# Fitting a helical minibinder to a Bacteroides C_GCAxxG_C_C protein

A protein surface that mixes hydrocarbon with charged and polar groups poses a double problem. A binder must cover the nonpolar side chains closely enough to exclude water, while leaving each polar group either solvated or paired. The site considered here, on a C_GCAxxG_C_C family protein from unclassified Bacteroides, was of this kind: alanine, leucine and valine lay among lysine, aspartate, serine and threonine.

Target sequence: MSKDAAHKLFTTGLNCAQSVLAAKSDLTGLSVTDSLKIATGFGAGMAKMQQICGAVTGAYMVIGALHGRVNPDDEASRDKTYGLIGAFNRRFIELHGSLNCRELLGVDLQSEEGVEEADREGYFQSKCAKFVEDAEKIIDEILK

Starting minibinder, 82 residues: NELKKIYKLYKKLKKHVKENGEVDEELEEKIIKKLKKYLKLPGVSKRLKEAAMILIVLAVVIEDPDSEVIKANEAEVEAAFQ

Computed backbone of the complex, before any changes:
Amino acid sequence: MSKDAAHKLFTTGLNCAQSVLAAKSDLTGLSVTDSLKIATGFGAGMAKMQQICGAVTGAYMVIGALHGRVNPDDEASRDKTYGLIGAFNRRFIELHGSLNCRELLGVDLQSEEGVEEADREGYFQSKCAKFVEDAEKIIDEILK
Amino acid sequence: NELKKIYKLYKKLKKHVKENGEVDEELEEKIIKKLKKYLKLPGVSKRLKEAAMILIVLAVVIEDPDSEVIKANEAEVEAAFQ
């Protein structure tokens, strides 16, 4: 499976958002350094707030890098970007039931008990790795 | 040093992709494993660890060895050897 780049990067210790964005560095034209820095804060659902999953926000960054608006009056670029993100969201929700990190993991990463359960049960290696892998797959499908 | 040796392995991986149109997965995994070990070594500067991380990404994502994006990231890695 040559299409598991984001999963491979995730296993090196990068967070979900870094993994998804950096996996598409050749496609986006963003430097690896910039991709890793920009995506840093979206891990654990936006800095451990467990809001939107990092695999999802990483996908938004990829889509934005490819289709995003520069001029405020460029409605076509905005609409294209929103449409692709909408398609991504629908596919991700179909697979996983939510975009929200807390709902996806079922544990509270802001508590010591939640973090210990996630580590003990291997949720990062099992659940988050799957989210990252599926996010990359959806990106490849919608950007054909 | 150790990172330069791993970079030479990456260059072999890149050459293989250019010549065969596909990734030598055994070599790719070897490079990634060596870089992960390198990142854990005591005394490695922040700059060298960052270069190692860039190199992991390059090894994982390489599909077009002649890409300007790939070349630009390679240059950043090479700059860390200065």

All structures and outcomes described here were computed, so each verdict reflects a prediction about the interface and no measured affinity.

In the starting model, binder helix 3 laid Met53, Ile54, Val57, Val60 and Val61 across a patch that included target Leu9, Leu14, Ala23 and Val32. Binder helix 2 reached target Lys8 and Thr12, while helix 4 and the loop before it met target Asp26, Gly29, Val32 and Thr33. A script chose the edits. Each mutant was made from, and compared with, the best design so far, called the baseline.

## The flanking contacts of helices 2 and 4

Changing asparagine 73 to serine and glutamate 76 to arginine lowered predicted affinity. In binder helix 4, Asn73 had rested against target Val32 and hydrogen-bonded to its backbone, which the shorter serine scarcely reached. Arg76 lay against target Thr33 without the hydrogen bond that glutamate had made. Either loss may have mattered, and binder Asp64 also came near the like charge of target Asp26.

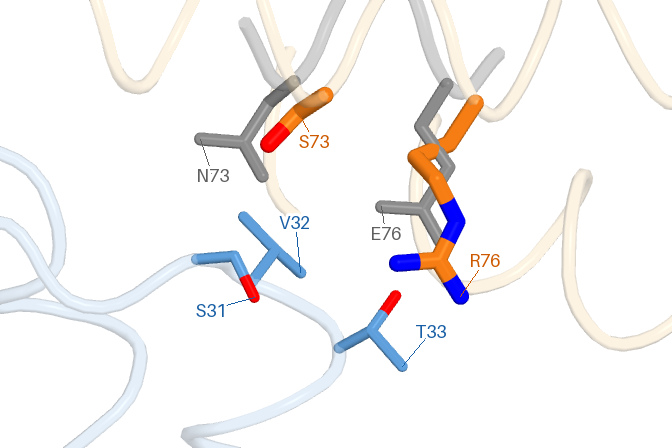
Asparagine 73 to serine and glutamate 76 to arginine, with old side chains in gray, new ones in orange, and target Ser31, Val32 and Thr33 in blue. Each close-up shows one of several predicted models, with close polar atoms joined by dashes; the description keeps to bonds found in a majority of the models.

With glutamate 28 to aspartate and asparagine 73 to histidine, predicted affinity was much lower. Aspartate is one methylene shorter than glutamate, and the salt bridge from binder helix 2 to target Lys8 disappeared. His73 hydrogen-bonded to the backbone of target Leu30 as well as Val32, but binder Ser67 lost its bond to target Asp26. The added contacts apparently did not repay the losses.

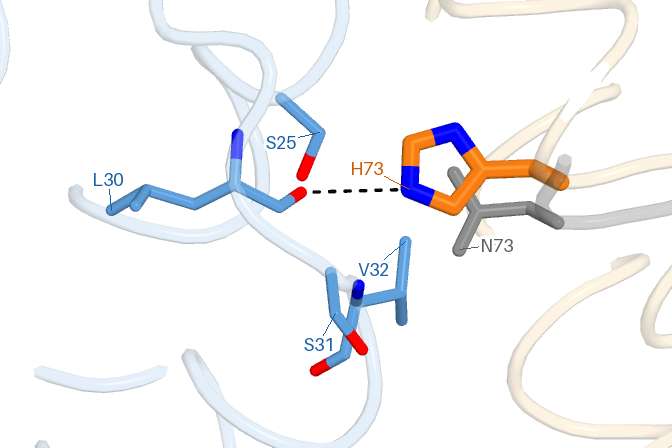
Asparagine 73 to histidine beside target Leu30, Ser31 and Val32.

A mutant combining lysine 30 to leucine with lysine 36 to methionine had higher predicted affinity and became the baseline. Both positions lay in binder helix 2. Position 30 made no lasting target contact before or after, and Met36 rested on target Thr12 as lysine had. An uncharged chain may be easier to bury against threonine, although the unchanged contacts did not establish a cause.

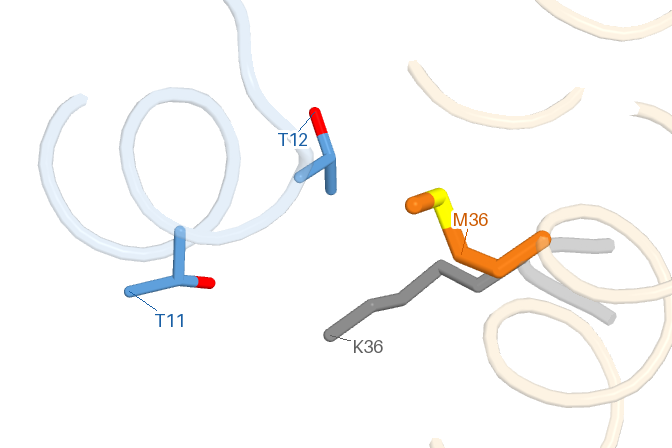
Lysine 36 to methionine beside target Thr11 and Thr12.

Glutamate 63 to proline, together with asparagine 73 to aspartate, gave lower predicted affinity. Glu63, in the binder loop after helix 3, had no regular partner, and proline only grazed target Asp26. Asp73 kept the backbone bond to target Val32 and added contact with Ser31. However, binder Val69 left target Asp26, and binder Glu76 lost its bond to target Thr33. A stiffer loop or the new charge could have disturbed helix 4.

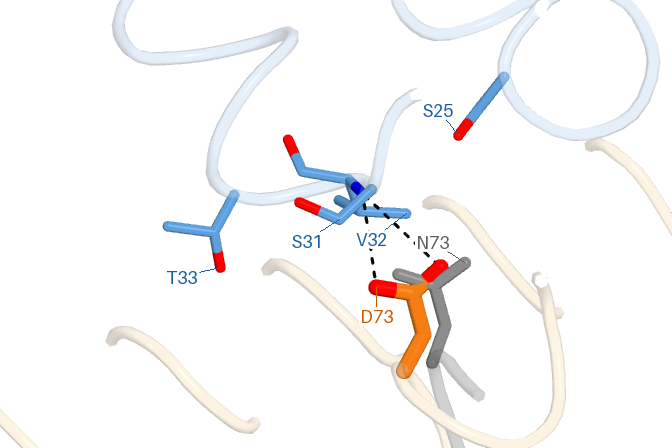
Asparagine 73 to aspartate near target Ser31, Val32 and Thr33.

## The face of helix 3 and its neighbors

Predicted affinity was far lower after the edits valine 57 to tryptophan and asparagine 73 to tyrosine. Binder Val57 had nestled among target Leu9, Ala22 and Val32. Tryptophan gave up Leu9, extended to target Ser25 and Asp26, and hydrogen-bonded to the Ala22 backbone. Tyr73 preserved the bond to Val32, but binder Ile54 shifted from that residue to target Thr33. The large rings plausibly changed how the helices were seated.

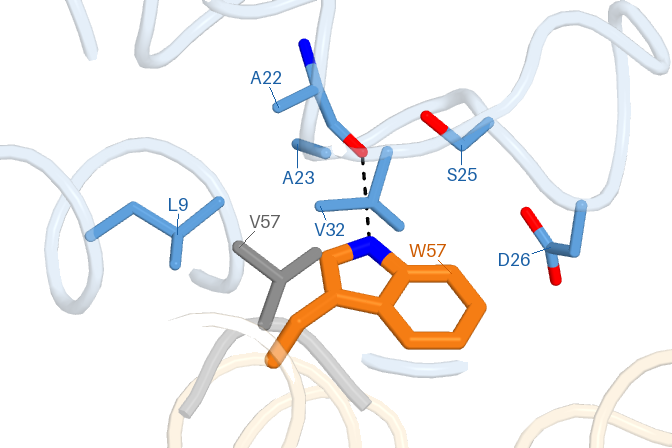
Valine 57 to tryptophan among target Leu9, Ala22, Ser25, Asp26 and Val32.

The pairing of isoleucine 56 to valine with valine 57 to isoleucine made predicted affinity much lower. Binder position 56 only brushed target Leu9 and Thr12 in either form. Ile57 retained target Leu9 and Val32 but lost Ala22. Its extra carbon may have fitted poorly, though so small a contact change hardly explained so large an effect.

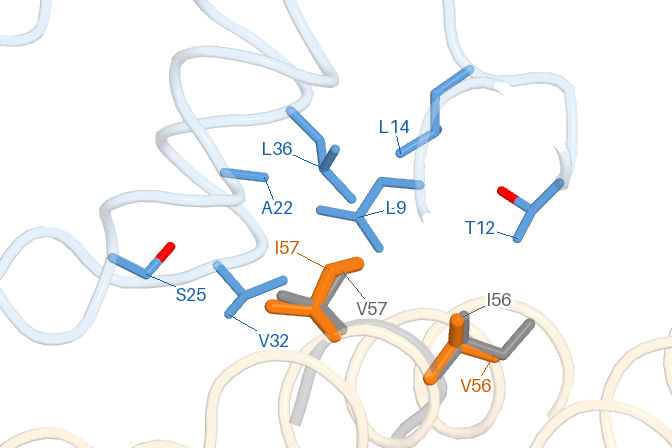
Isoleucine 56 to valine and valine 57 to isoleucine near target Leu9, Thr12, Ala22 and Val32.

For glutamate 63 to lysine with asparagine 73 to leucine, predicted affinity was lower. Leucine resembles asparagine in size and stayed against target Val32, but its hydrocarbon side chain could not hydrogen-bond to the backbone. Lys63 made only glancing contact with target Met1 and Asp26, and binder Ser67 lost its bond to Asp26. Size alone seemed insufficient at position 73.

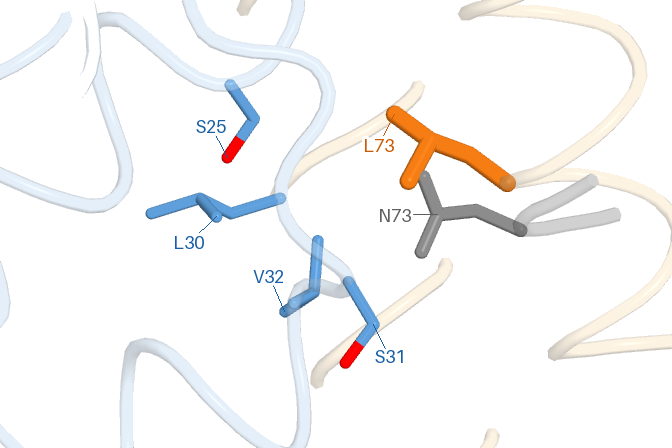
Asparagine 73 to leucine beside target Leu30, Ser31 and Val32.

Introducing valine 57 to phenylalanine and serine 67 to asparagine lowered predicted affinity sharply. In the binder loop, Asn67 maintained the hydrogen bond to target Asp26. Phe57 kept target Val32 but exchanged Leu9 and Ala22 for Ser25. Binder Ile54 and Val61 lost their respective contacts with target Val32 and Ala23, and binder Asn73 lost its backbone bond. Such widespread loosening suggested that the ring wedged the surfaces apart.

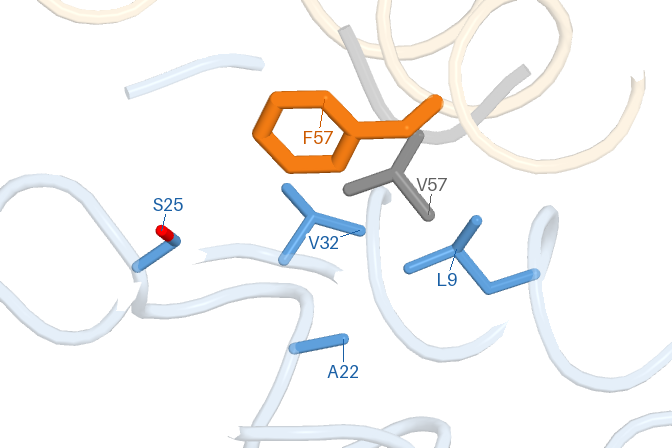
Valine 57 to phenylalanine among target Leu9, Ala22, Ser25 and Val32.

The mutant carrying valine 69 to alanine and asparagine 73 to aspartate showed lower predicted affinity. Shortening binder residue 69, in helix 4, preserved contact with target Gly29 but gave up Asp26. Asp73 again bonded to the backbone of target Val32. Reduced coverage was one possible cost, and partly removing a carboxylate from water was another.

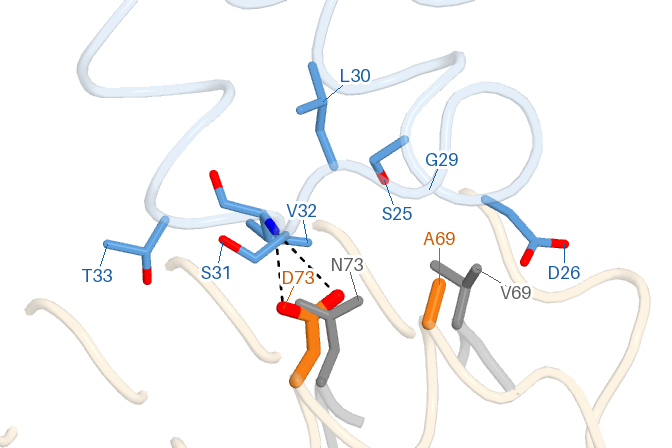
Valine 69 to alanine and asparagine 73 to aspartate near target Asp26, Gly29 and Val32.

Isoleucine 56 to tyrosine and glutamate 63 to threonine together left predicted affinity far lower. Where isoleucine had been marginal, Tyr56 pressed against target Leu9 and Thr12 and hydrogen-bonded to Thr12 and the Lys8 backbone. Thr63 gained contact with target Met1. These additions did not explain the result, but a new hydrogen bond generally replaces one to water and need not bring a net gain.

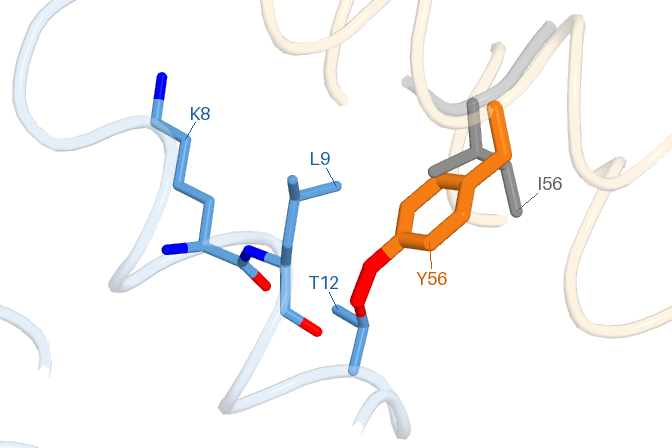
Isoleucine 56 to tyrosine beside target Lys8, Leu9 and Thr12.

## The rim around target Asp26

With valine 61 to isoleucine and valine 69 to phenylalanine, predicted affinity was higher, and both edits entered the baseline. Binder Ile61 kept target Ala23 and extended to Asp26, while Phe69 kept Asp26 and exchanged target Gly29 for Ser25. Binder Ile54 and Glu76 also settled against target Thr33. Fuller coverage of the rim may have outweighed the loss of the bond from binder Ser67 to Asp26 and the approach of binder Glu63 to that like charge. Neither edit could be credited separately.

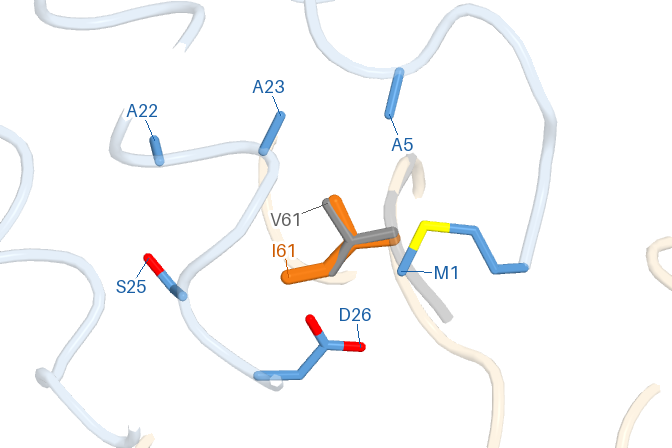
Valine 61 to isoleucine near target Ala23, Ser25 and Asp26.

Changing phenylalanine 69 to leucine and asparagine 73 to aspartate produced lower predicted affinity. Leu69 touched target Asp26 and Gly29, as valine once had, and relinquished Ser25. Asp73 held the backbone bond to target Val32, but binder Ile54 and Glu76 fitted less closely against target Thr33. Aspartate had accompanied each earlier decline in which it was tried, so the missing ring could not take all the blame with any certainty.

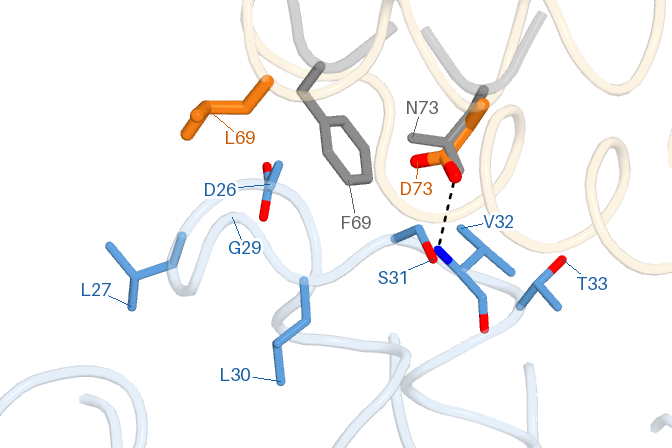
Phenylalanine 69 to leucine and asparagine 73 to aspartate near target Asp26, Gly29, Ser31 and Val32.

## Helix 2 beyond the contact surface

Lysine 37 to aspartate with leucine 39 to lysine yielded higher predicted affinity, and this mutant became the baseline. Neither binder position engaged the target consistently, before or after. Elsewhere, binder Ile54 and Glu76 eased away from target Thr33, although the Glu76 hydrogen bond survived. The contacts did not account for the gain, and an effect on the binder's own fold or charge distribution remained conjecture.

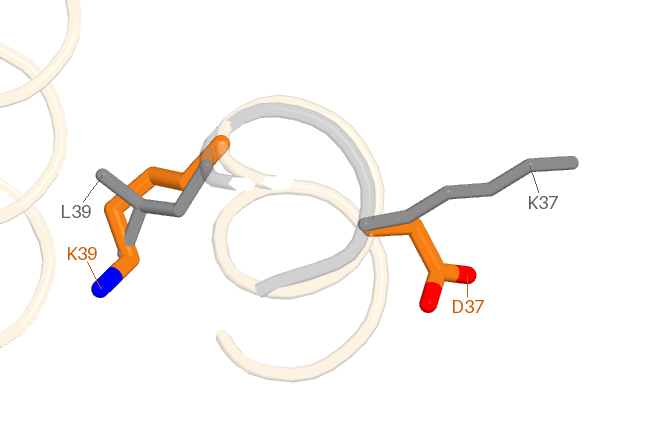
Lysine 37 to aspartate and leucine 39 to lysine, with no target residue near enough to draw.

## The nonpolar patch around target Leu9, Leu14 and Val32

Predicted affinity was lower for methionine 53 to phenylalanine with glutamate 76 to aspartate. Binder Met53 had touched target Leu14, and the ring reached Thr12 and Leu36 as well. The shorter Asp76, however, lost the hydrogen bond to target Thr33, and binder Ile61 withdrew from target Asp26. Either the lost reach or the added bulk could have been responsible.

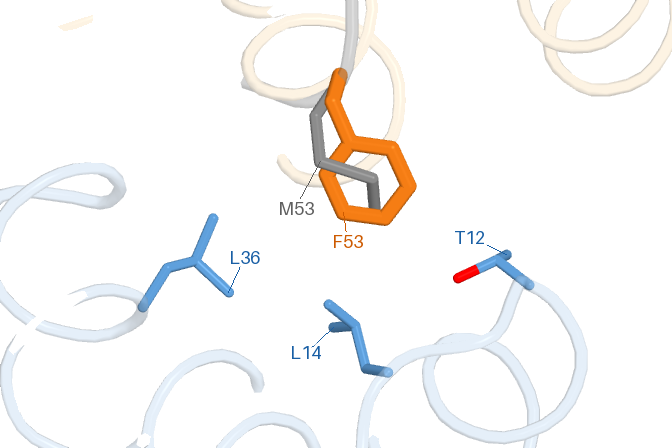
Methionine 53 to phenylalanine among target Thr12, Leu14 and Leu36.

The edits valine 60 to tryptophan and asparagine 73 to phenylalanine resulted in much lower predicted affinity. Binder Val60 had fitted against target Ala5, Lys8 and Leu9, whereas tryptophan left Ala5 and reached Thr12. Phe73 spread over target Ser25, Asp26, Ser31 and Val32 but could not supply the backbone hydrogen bond. Broader contact seemed a poor substitute for the original fit.

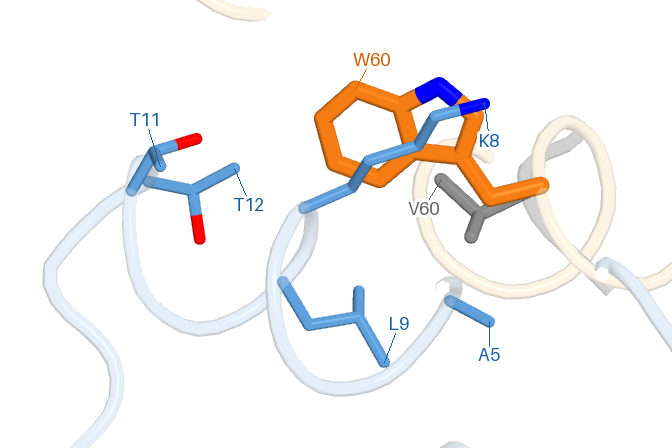
Valine 60 to tryptophan beside target Ala5, Lys8, Leu9 and Thr12.

Combining leucine 58 to lysine with valine 60 to proline drove predicted affinity far lower. Binder Leu58 had only skimmed target Val32, while lysine lay against it and formed a salt bridge with target Asp26. Pro60 made a backbone hydrogen bond to target Ser2 but lost all the packing of valine, and binder Phe69 slid from target Ser25 and Asp26 to Gly29. Proline lacks an amide hydrogen and may have distorted helix 3.

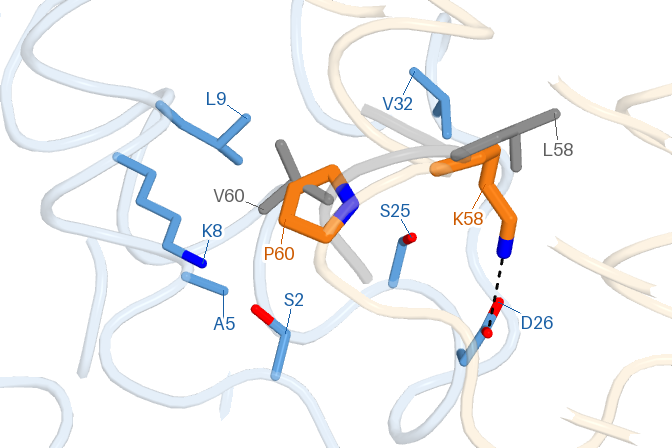
Leucine 58 to lysine and valine 60 to proline near target Ser2, Ala5, Leu9, Asp26 and Val32.

Valine 57 to isoleucine, this time with glutamate 76 to glutamine, lowered predicted affinity. In this baseline, binder Val57 touched target Leu9 and Val32, and isoleucine added Leu36. Gln76 lost the hydrogen bond to target Thr33 and made only faint contact there. Because glutamine matches glutamate in length, that bond may have depended on charge as well as reach.

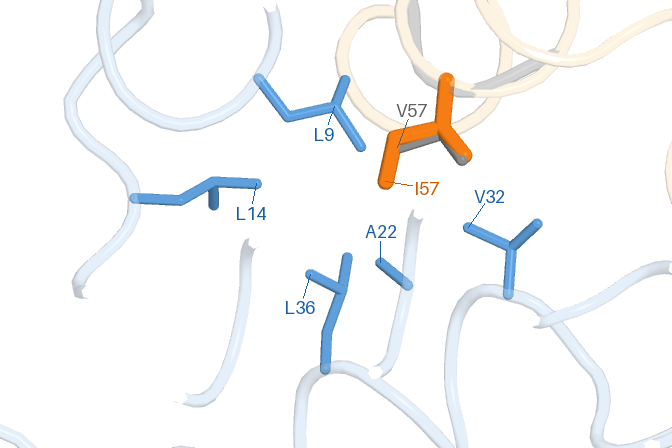
Valine 57 to isoleucine among target Leu9, Val32 and Leu36.

A mutant with isoleucine 61 to threonine and glutamate 63 to glutamine had lower predicted affinity. Gln63 removed the like-charge pairing with target Asp26 and touched target Met1. The smaller, more polar Thr61 kept target Ala23 but no longer reached Asp26. Any relief of repulsion may have been outweighed by poorer packing.

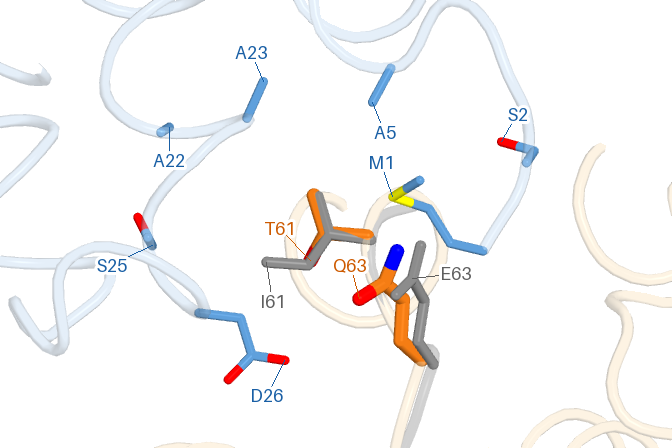
Isoleucine 61 to threonine and glutamate 63 to glutamine near target Met1, Ala23 and Asp26.

After valine 57 to leucine and isoleucine 61 to valine, predicted affinity was much lower. Leu57 added target Ala22 to Leu9 and Val32, but Val61 fell short of target Asp26, and binder Glu76 lost its bond to target Thr33. Moving bulk from the center of the interface's main helix to its end, or the reverse, need not be neutral: here more at position 57 and less at 61 plausibly spoiled the fit.

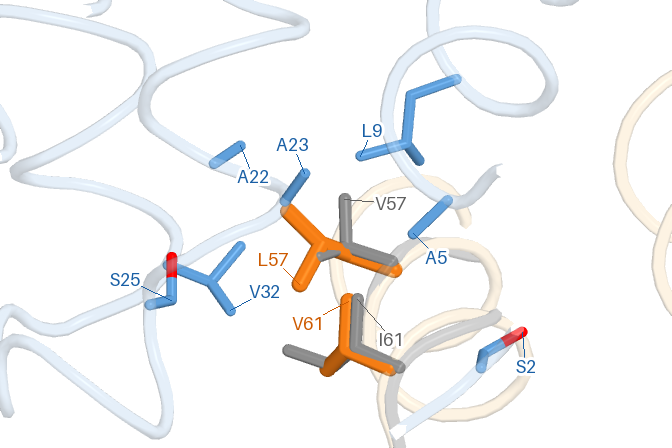
Valine 57 to leucine and isoleucine 61 to valine near target Leu9, Ala22, Ala23 and Val32.

## The whole interface

The best design carried lysine 30 to leucine, lysine 36 to methionine, lysine 37 to aspartate, leucine 39 to lysine, valine 61 to isoleucine and valine 69 to phenylalanine. Its predicted affinity was much higher than that of the starting binder, and its interface was modelled with confidence.

Final sequence: NELKKIYKLYKKLKKHVKENGEVDEELEELIIKKLMDYKKLPGVSKRLKEAAMILIVLAVIIEDPDSEFIKANEAEVEAAFQ

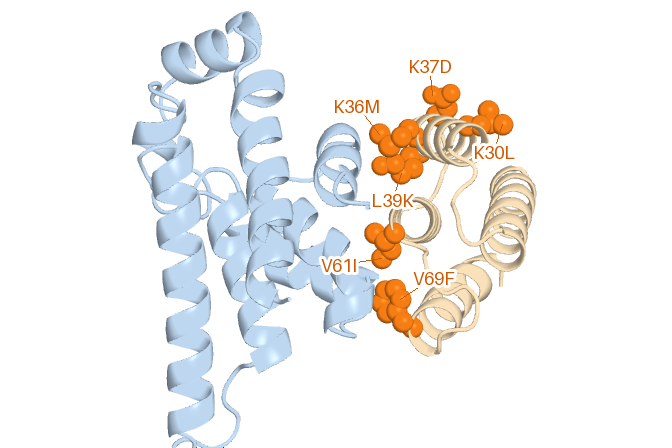
The final complex, with the target in pale blue, the binder in pale orange and side chains that differ from the start as orange spheres.

Because the edits came in pairs, preferences at single positions remained inferences. The predictions favored a nonpolar face on binder helix 3, with compact Val57 against target Leu9 and Val32, and Val60 against target Ala5, Lys8 and Leu9. Binder Met53 and Ile54 extended this face over target Leu14 and Val32. Larger hydrophobic side chains were favored at the rim, where binder Ile61 and Phe69 together covered target Ala23, Ser25 and Asp26.

On the flanks, the predictions favored long acidic side chains at binder Glu28 and Glu76, facing target Lys8 and Thr33, and the neutral amide of binder Asn73 at the Val32 backbone. They also favored the edited helix 2, with Met36 against target Thr12. They argued against enlarging binder position 57, placing tryptophan or proline at 60, shrinking 61 or 69, and replacing Asn73 or Glu76, even when the replacement made additional contacts.